Nanobody substitutions against a DsrE family protein

The target was a DsrE family protein from the FCB group of bacteria, and its sequence here may represent a single domain.

Target: MNQDNKLAIVWTSADKEVAEKMVFMYAYNAAKFEWWDEINFIIWGPSSKLLSEDTDLQDYIKKMKEVGINIYACKACADMYKVSDKLSEIGIEVKYMGKPLTQYLQEDNKVITF

Starting nanobody: QGQLVESGGGLVQPGGSLRLSCADAGSSLSRYPVGWYRQAPGKERELVARIISEGKTIYADFVKGRFTISRDNAKSTLYLQMNSLKPEDTAMYYCAKRVRRNPLDDKTYWGQGTRVTVSA

Predicted structure:
């Protein structure tokens, strides 16, 4: 039986206040204080465009990587917004996320969407 | 479960290597998340690397491929191979094991630490 606590956060919204005041804040602190053994942070939706354009959020993402959060952007979605190259430039792994998200949901991650 | 003992620290020149060991007399490193942390003088303790119970490894960003965490379950020993050491790596290094009874009621067992000094 797997005794690891794993969290997958799917960040979809393009609301900067929600990102800064809830989603990024929780992810960062939960990782820093090790409330989860693994945190997977998935950028999928209008959030892809918001992140590509907002340097404050880009700086926050760097801090989240520093505390060990695994950060991904869905390639199919990022391509639709034409931001895949930009997201890669700022250090985000851009890949197809359909199968990883399905695995998180079917297996041992708790999954939450914002 | 407070029986973690670190060893392998010492004085090394920049660019050198050290291998830290952490022996767990309680004998079940594979059952729990385990990791290496460090604390430089005047700074907060910070994660270096950890292995979750399924075996996946997580590294702090500053490691940048220079350190490798591993474990030997038969010897109940956790390792940190440290290469390309820099003066900034000077710190007391601790191993830790997180024993979780329920989602929010965790107990972390810490070793006493081993000192790493990187200077010319």
């Amino acid at each position: 039986m797997n005794q690891d606590n794993k969290l997958a956060i799917v960040w979809t919204s393009a609301d900067k206040e929600v990102a800064e005041k809830m989603v990024f804040m929780y992810a960062y602190n939960a990782a820093k204080f090790e409330w989860w053994d693994e945190i997977n942070f998935i950028i999928w939706g209008p959030s892809s465009k918001l992140l590509s354009e907002d340097t404050d959020l880009q700086d926050y993402i760097k801090k989240m990587k520093e505390v060990g959060i695994n950060i991904y952007a869905c390639k199919a979605c990022a391509d639709m917004y034409k931001v895949s190259d930009k997201l890669s430039e700022i250090g985000i792994e851009v890949k197809y996320m359909g199968k990883p998200l399905t695995q998180y949901l079917q297996e041992d991650n708790k999954v939450i969407t914002f | 479960q407070g029986q973690l003992v670190e060893s392998g620290g010492g004085l090394v020149q920049p660019g050198g290597s050290l291998r830290l060991s952490c022996a767990d007399a309680g004998s079940s490193l594979s059952r729990y998340p385990v990791g290496w942390y460090r604390q430089a003088p005047g700074k907060e303790r910070e994660l270096v690397a950890r292995i979750i119970s399924e075996g996946k490894t997580i590294y702090a960003d500053f490691v940048k491929g220079r350190f490798t965490i591993s474990r030997d379950n038969a010897k109940s020993t956790l390792y940190l191979q440290m290469n390309s050491l820099k003066p900034e790596d000077t710190a007391m290094y601790y191993c830790a094991k997180r024993v979780r009874r329920n989602p929010l009621d965790d107990k972390t067992y810490w070793g006493q630490g081993t000192r790493v000094t990187v200077s010319a």

The site consisted largely of loops. It took in the target's N-terminus from Met1 to Lys6, an acidic stretch where Glu34, Asp37 and Glu38 flank Trp35 and Trp36, and an edge around Lys65 and Gly68. All structures and outcomes described here were computed predictions about that interface, not measurements. Each mutant was built from and compared with the best sequence so far, the working design.

R98E replaced the nanobody's Arg98, a CDR3 residue that lay against target Glu34 and hydrogen-bonded to its backbone. Predicted affinity fell. The mutant could not be placed reliably, but a glutamate would plausibly be repelled by this acidic loop.

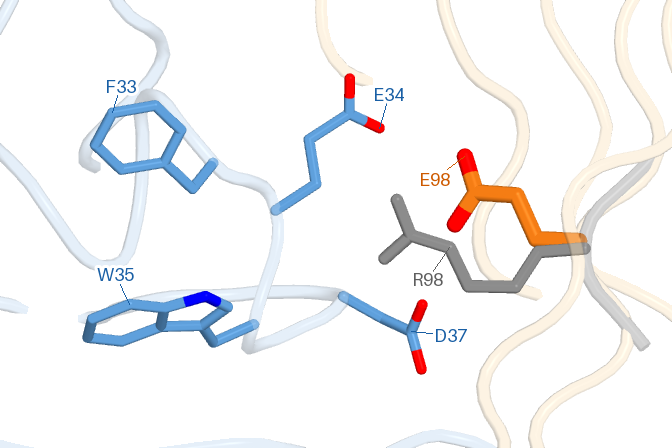
R98E near target Glu34, Trp35 and Asp37, with the old side chain in gray, the new one in orange and target residues in blue. In every panel, a dashed line is a polar contact in that particular model; the discussion ignores those that don't recur across predictions.

In CDR2, I52L altered an isoleucine resting against target Asp4 and Asp37. The mutant came out ahead in the prediction and became the working design. Leucine kept both contacts, while the binder's Ile58 reached target Glu38 and its Glu44 formed a salt bridge with target Lys32. Framework Asp61 also traded the target's like-charged Glu66 for Lys65. Moving the side chain's branch point may have let the whole nanobody settle more comfortably.

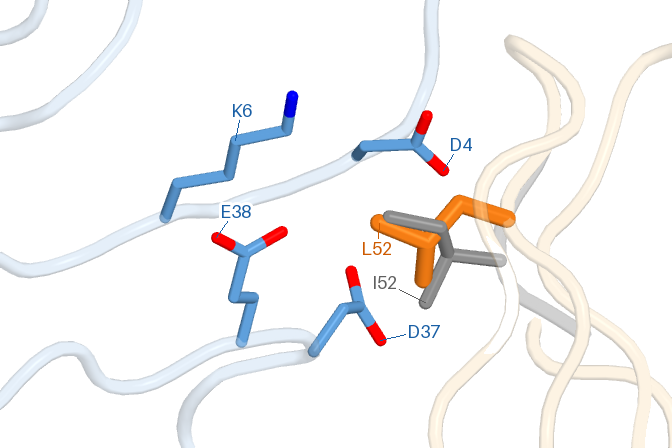
I52L beside target Asp4, Asp37 and Glu38.

R100H/K107I changed CDR3, where Arg100 touched target Asn5 and formed a salt bridge with Asp37, and Lys107 had no lasting contact. This pair was superior by the score and was carried forward. His100 lay against Asp37 and hydrogen-bonded to it, Ile107 stayed out of the interface, and binder Ile58 picked up target Gly68. A compact polar ring may suit position 100, though this mutant alone could not divide the credit.

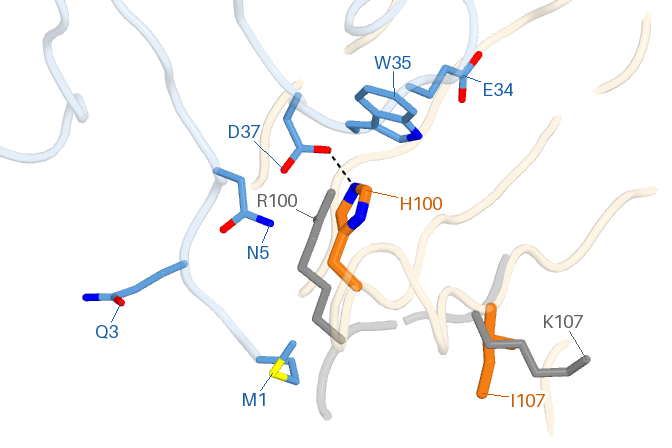
R100H/K107I with target Gln3, Asn5 and Asp37.

L52K/E54K put lysines into CDR2. Leu52 had nestled among target Asp4, Asp37 and Glu38, while Glu54 made a backbone hydrogen bond to Asp4 and a salt bridge with target Lys6. Predicted affinity fell sharply, and no dependable pose emerged. Despite the acids nearby, Lys54 may have been repelled by Lys6, or Lys52 may have fitted poorly.

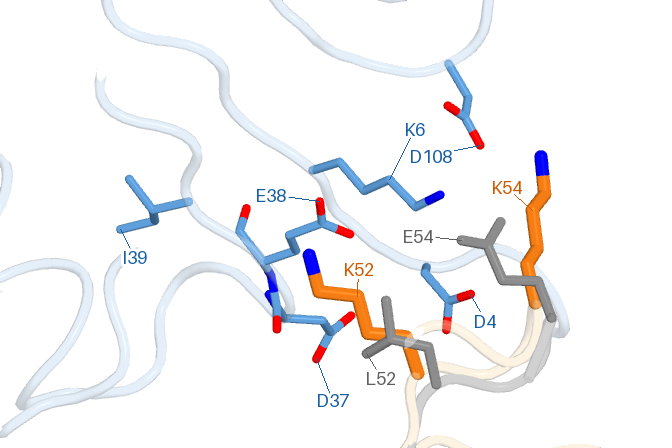
L52K/E54K among target Asp4, Lys6, Asp37 and Glu38.

R31G removed a CDR1 side chain that had no consistent partner on the target. It outperformed the working design in silico and was kept. Gly31 only grazed target Gln3, but binder His100 now lay against Gln3 and hydrogen-bonded to its backbone. The benefit was probably indirect, with less bulk or more flexibility letting the target's N-terminus draw closer.

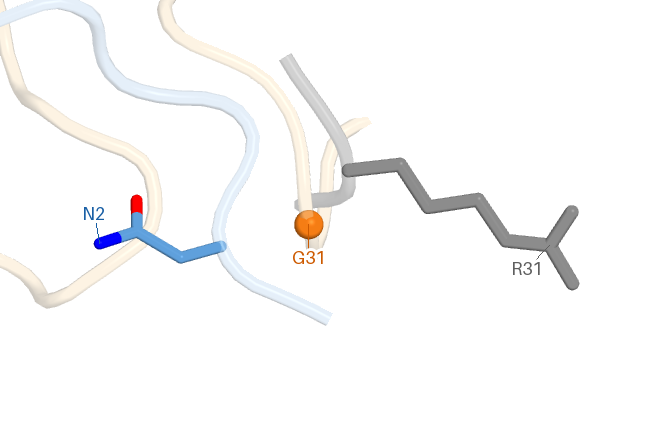
R31G near target Asn2.

R50N/D106R exchanged residues in CDR2 and CDR3. Arg50 had formed a salt bridge with target Glu34 and a hydrogen bond to the backbone of Asp37, whereas Asp106 merely brushed Glu34. The mutant was far inferior by the score. Arg106 gained a salt bridge with Asp37, but Asn50 hardly reached the target, and binder Arg98 and His100 lost their hydrogen bonds to the acidic loop. An arginine elsewhere apparently could not stand in for Arg50.

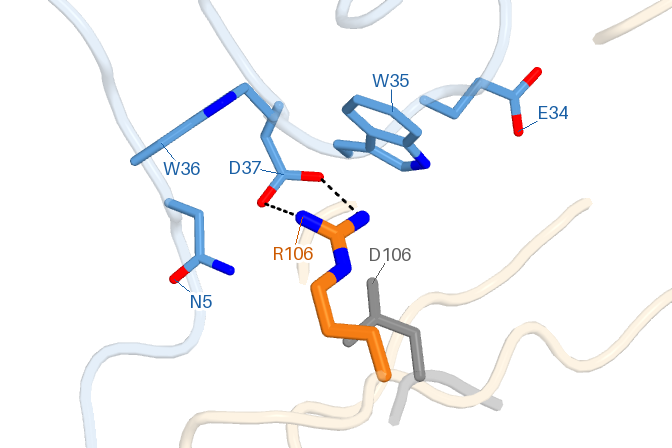
D106R beside target Glu34, Trp35 and Asp37.

R50N/Y59D combined the same Arg50 substitution with a change at CDR2's Tyr59, which skimmed target Gly68. By the model, this mutant was much less likely to bind. Its placement was uncertain, and losing Arg50's hold on the acidic loop was the common suspect, although the added negative charge may also have hurt.

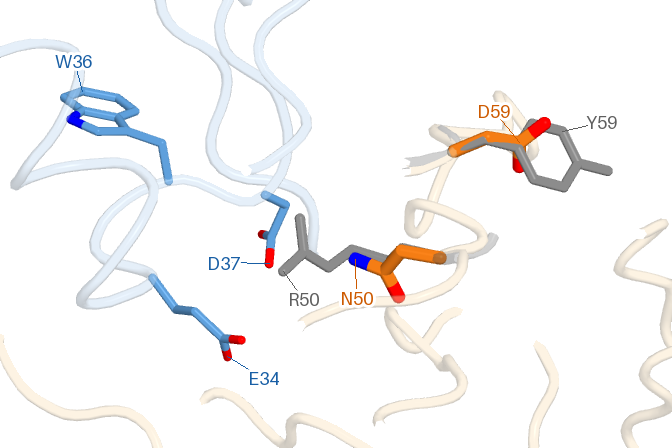
R50N/Y59D with target Glu34, Trp36 and Asp37.

P33L/L52Y replaced CDR1's Pro33, which sat against target Gln3 and Asp37, along with Leu52, which also leaned on Asp37. It came out far behind in the prediction, without a trustworthy pose. The larger side chains may have crowded the space around Asp37.

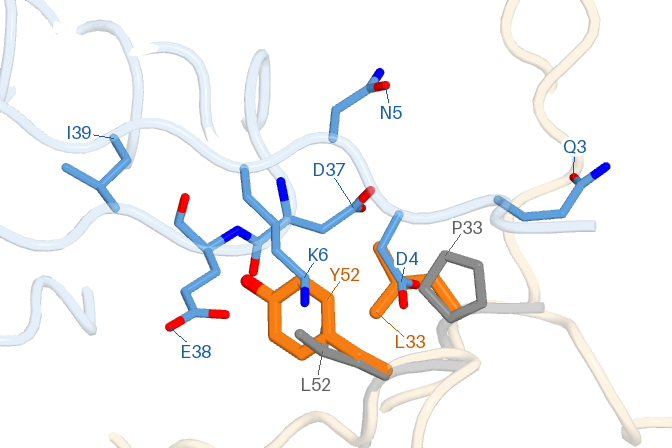
P33L/L52Y near target Gln3, Asp4, Asp37 and Glu38.

E54Y changed only the binder glutamate that paired with target Lys6 while lying close to the like charges of Asp4 and Glu38. Predicted affinity dropped steeply. No convincing complex was found, but the result suggested that the salt bridge was worth more than relief from the neighboring acids.

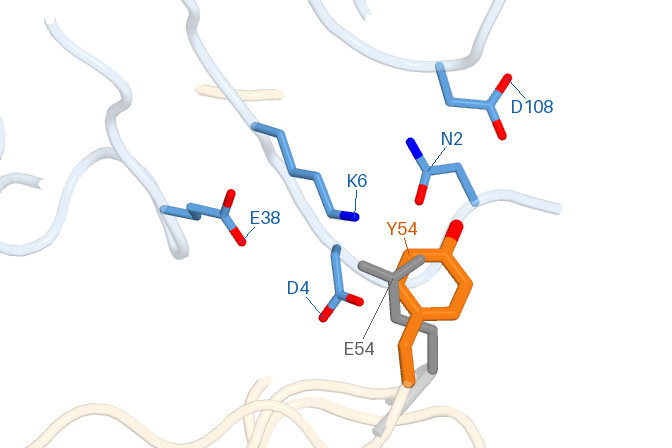
E54Y beside target Asp4, Lys6 and Glu38.

H100R restored arginine where the binder's histidine touched target Gln3, Asn5 and Asp37. The reversion underperformed in silico. Arg100 made only a hydrogen bond from its backbone to Gln3. Because Ile107 remained, this comparison favored histidine itself, probably for its closer fit.

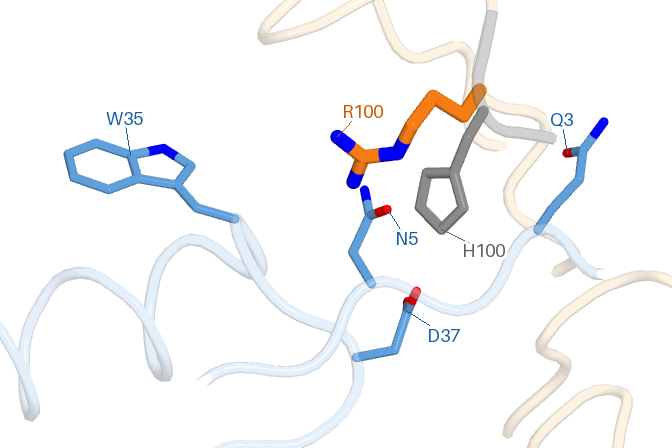
H100R with target Gln3, Asn5 and Asp37.

P33K/K56H altered binder Pro33, next to target Gln3 and Asp37, and CDR2's Lys56, which formed a salt bridge with target Glu38. The prediction put it far behind. Lys33 bonded to Gln3's backbone and paired with Asp37, but His56 scarcely met Glu38. The nanobody also shifted, costing its Tyr32, Arg50 and Leu52 some packing, which may have outweighed the new salt bridge.

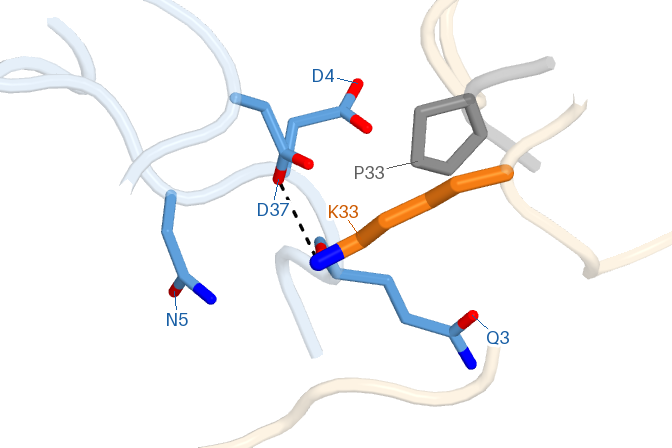
P33K near target Gln3 and Asp37.

H100Y put a larger ring in place of the histidine that hydrogen-bonded to target Gln3 and Asp37. It was markedly inferior by the score. Tyrosine touched the same residues and still bonded to Asp37, although the bond to Gln3 now came from the binder's backbone. These similar contacts did not explain so large a loss.

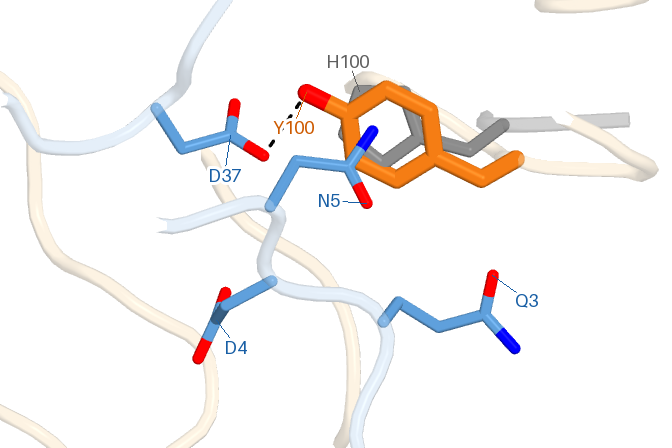
H100Y among target Gln3, Asn5 and Asp37.

L52F/I58D changed the CDR2 residues that both rested on target Glu38, with Ile58 also covering Gly68. The model rated binding far less likely and gave no reliable arrangement. Phenylalanine may have been too bulky, and Asp58 would have brought a negative charge toward Glu38.

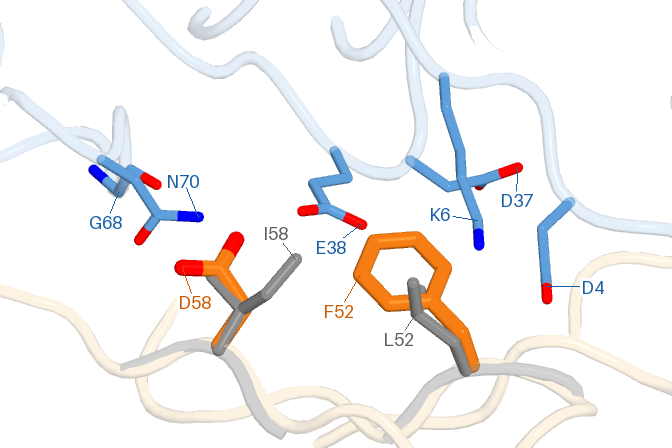
L52F/I58D with target Asp37, Glu38 and Gly68.

R50Y/E54D replaced the binder's salt-bridge partners for target Glu34 and Lys6, respectively. It underperformed badly in silico, and its pose was unresolved. Tyrosine was the likelier cause, since it removed a charge while aspartate preserved one.

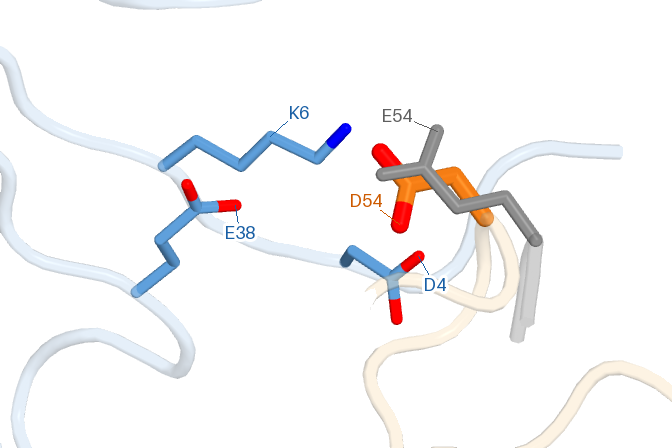
E54D near target Asp4, Lys6 and Glu38.

R50H/I58T altered binder Arg50, on target Glu34 and Asp37, and Ile58, on target Glu38 and Gly68. Predicted affinity fell a long way, leaving no credible pose to inspect. Histidine is shorter than arginine and mostly neutral, so it probably could not keep the salt bridge, and threonine offered less nonpolar surface.

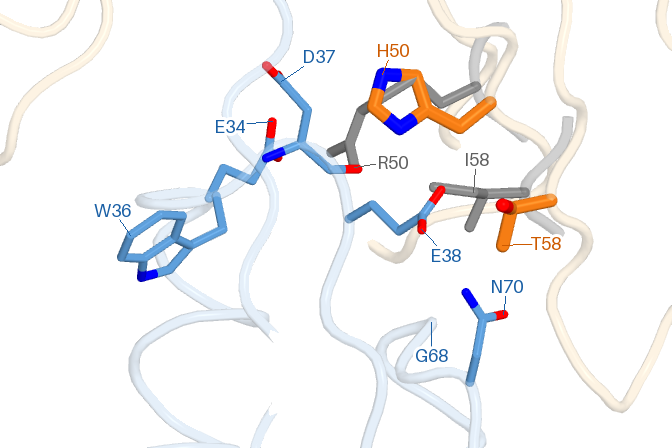
R50H/I58T beside target Glu34, Asp37, Glu38 and Gly68.

S53H/V99H replaced CDR2's Ser53, which hydrogen-bonded to target Asp4 through both backbone and side chain, and CDR3's Val99, in glancing contact with target Gln3. The mutant came out behind in the prediction. His99 bonded to target Asn2, but His53 kept only the backbone bond, and binder Tyr32, Pro33 and His100 lost contacts with Gln3. Either that rearrangement or the missing serine hydroxyl could have been responsible.

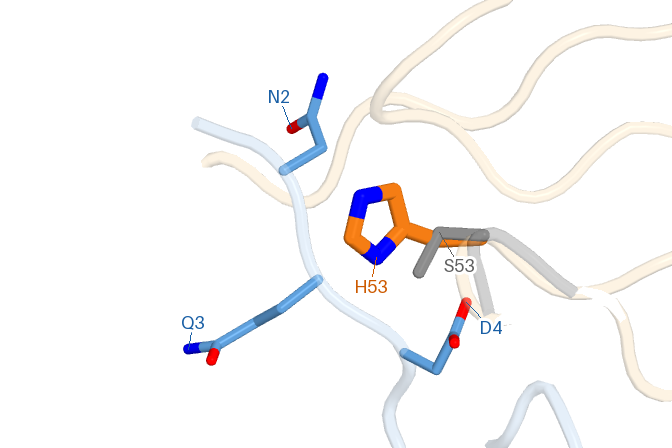
S53H with target Asn2, Gln3 and Asp4.

E54D/D106I shortened the binder acid paired with target Lys6 and replaced Asp106, at the fringe of target Glu34. It outperformed the working design in silico and took its place. Asp54 kept the salt bridge and the backbone bond to Asp4 but no longer sat close to Glu38, while Ile106 settled against target Trp35. Less repulsion between acids and new hydrophobic contact may both have helped, even though binder Lys56 lost its packing on Glu38 and approached the like-charged Lys6.

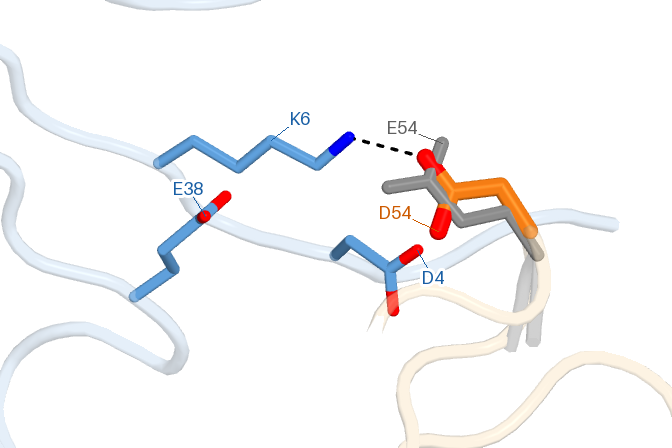
E54D beside target Asp4, Lys6 and Glu38.

The best design overall carried R31G/I52L/E54D/R100H/D106I/K107I. It was far superior to the start by the score, and its interface was predicted with confidence.

Final nanobody: QGQLVESGGGLVQPGGSLRLSCADAGSSLSGYPVGWYRQAPGKERELVARILSDGKTIYADFVKGRFTISRDNAKSTLYLQMNSLKPEDTAMYYCAKRVHRNPLDIITYWGQGTRVTVSA

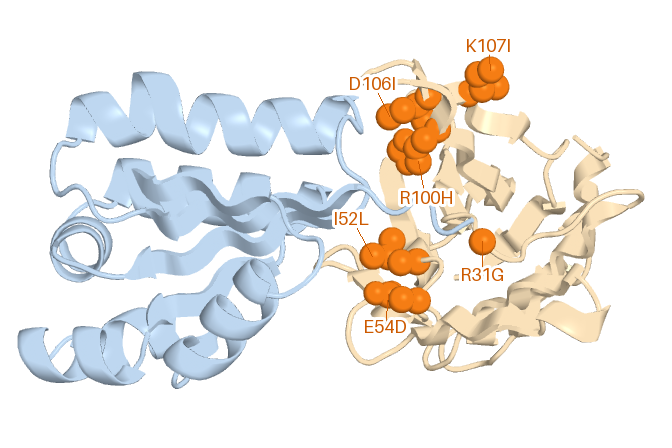
The final complex, with the target in pale blue, the nanobody in pale orange and side chains that differ from the start as orange spheres.

Against this target, the predictions favored a binder with arginines at 50 and 98 facing target Glu34 and Asp37, and an acid at 54 facing target Lys6. Along the target's N-terminus, they preferred glycine at binder position 31, a serine hydroxyl at 53 and histidine at 100. Modest nonpolar side chains supplied the packing: Pro33, Leu52 and Ile58 around target Asp37 and Glu38, and Leu104 and Ile106 on target Trp35, though of these only position 52 was tested alone.

The predictions went against every mutant that replaced Arg50 or Arg98, removed the negative charge at 54, or put a long or aromatic side chain at 33 or 52, although many carried a second substitution. Acidic as the site was, a new salt bridge did not pay in the model when established contacts were lost along the way.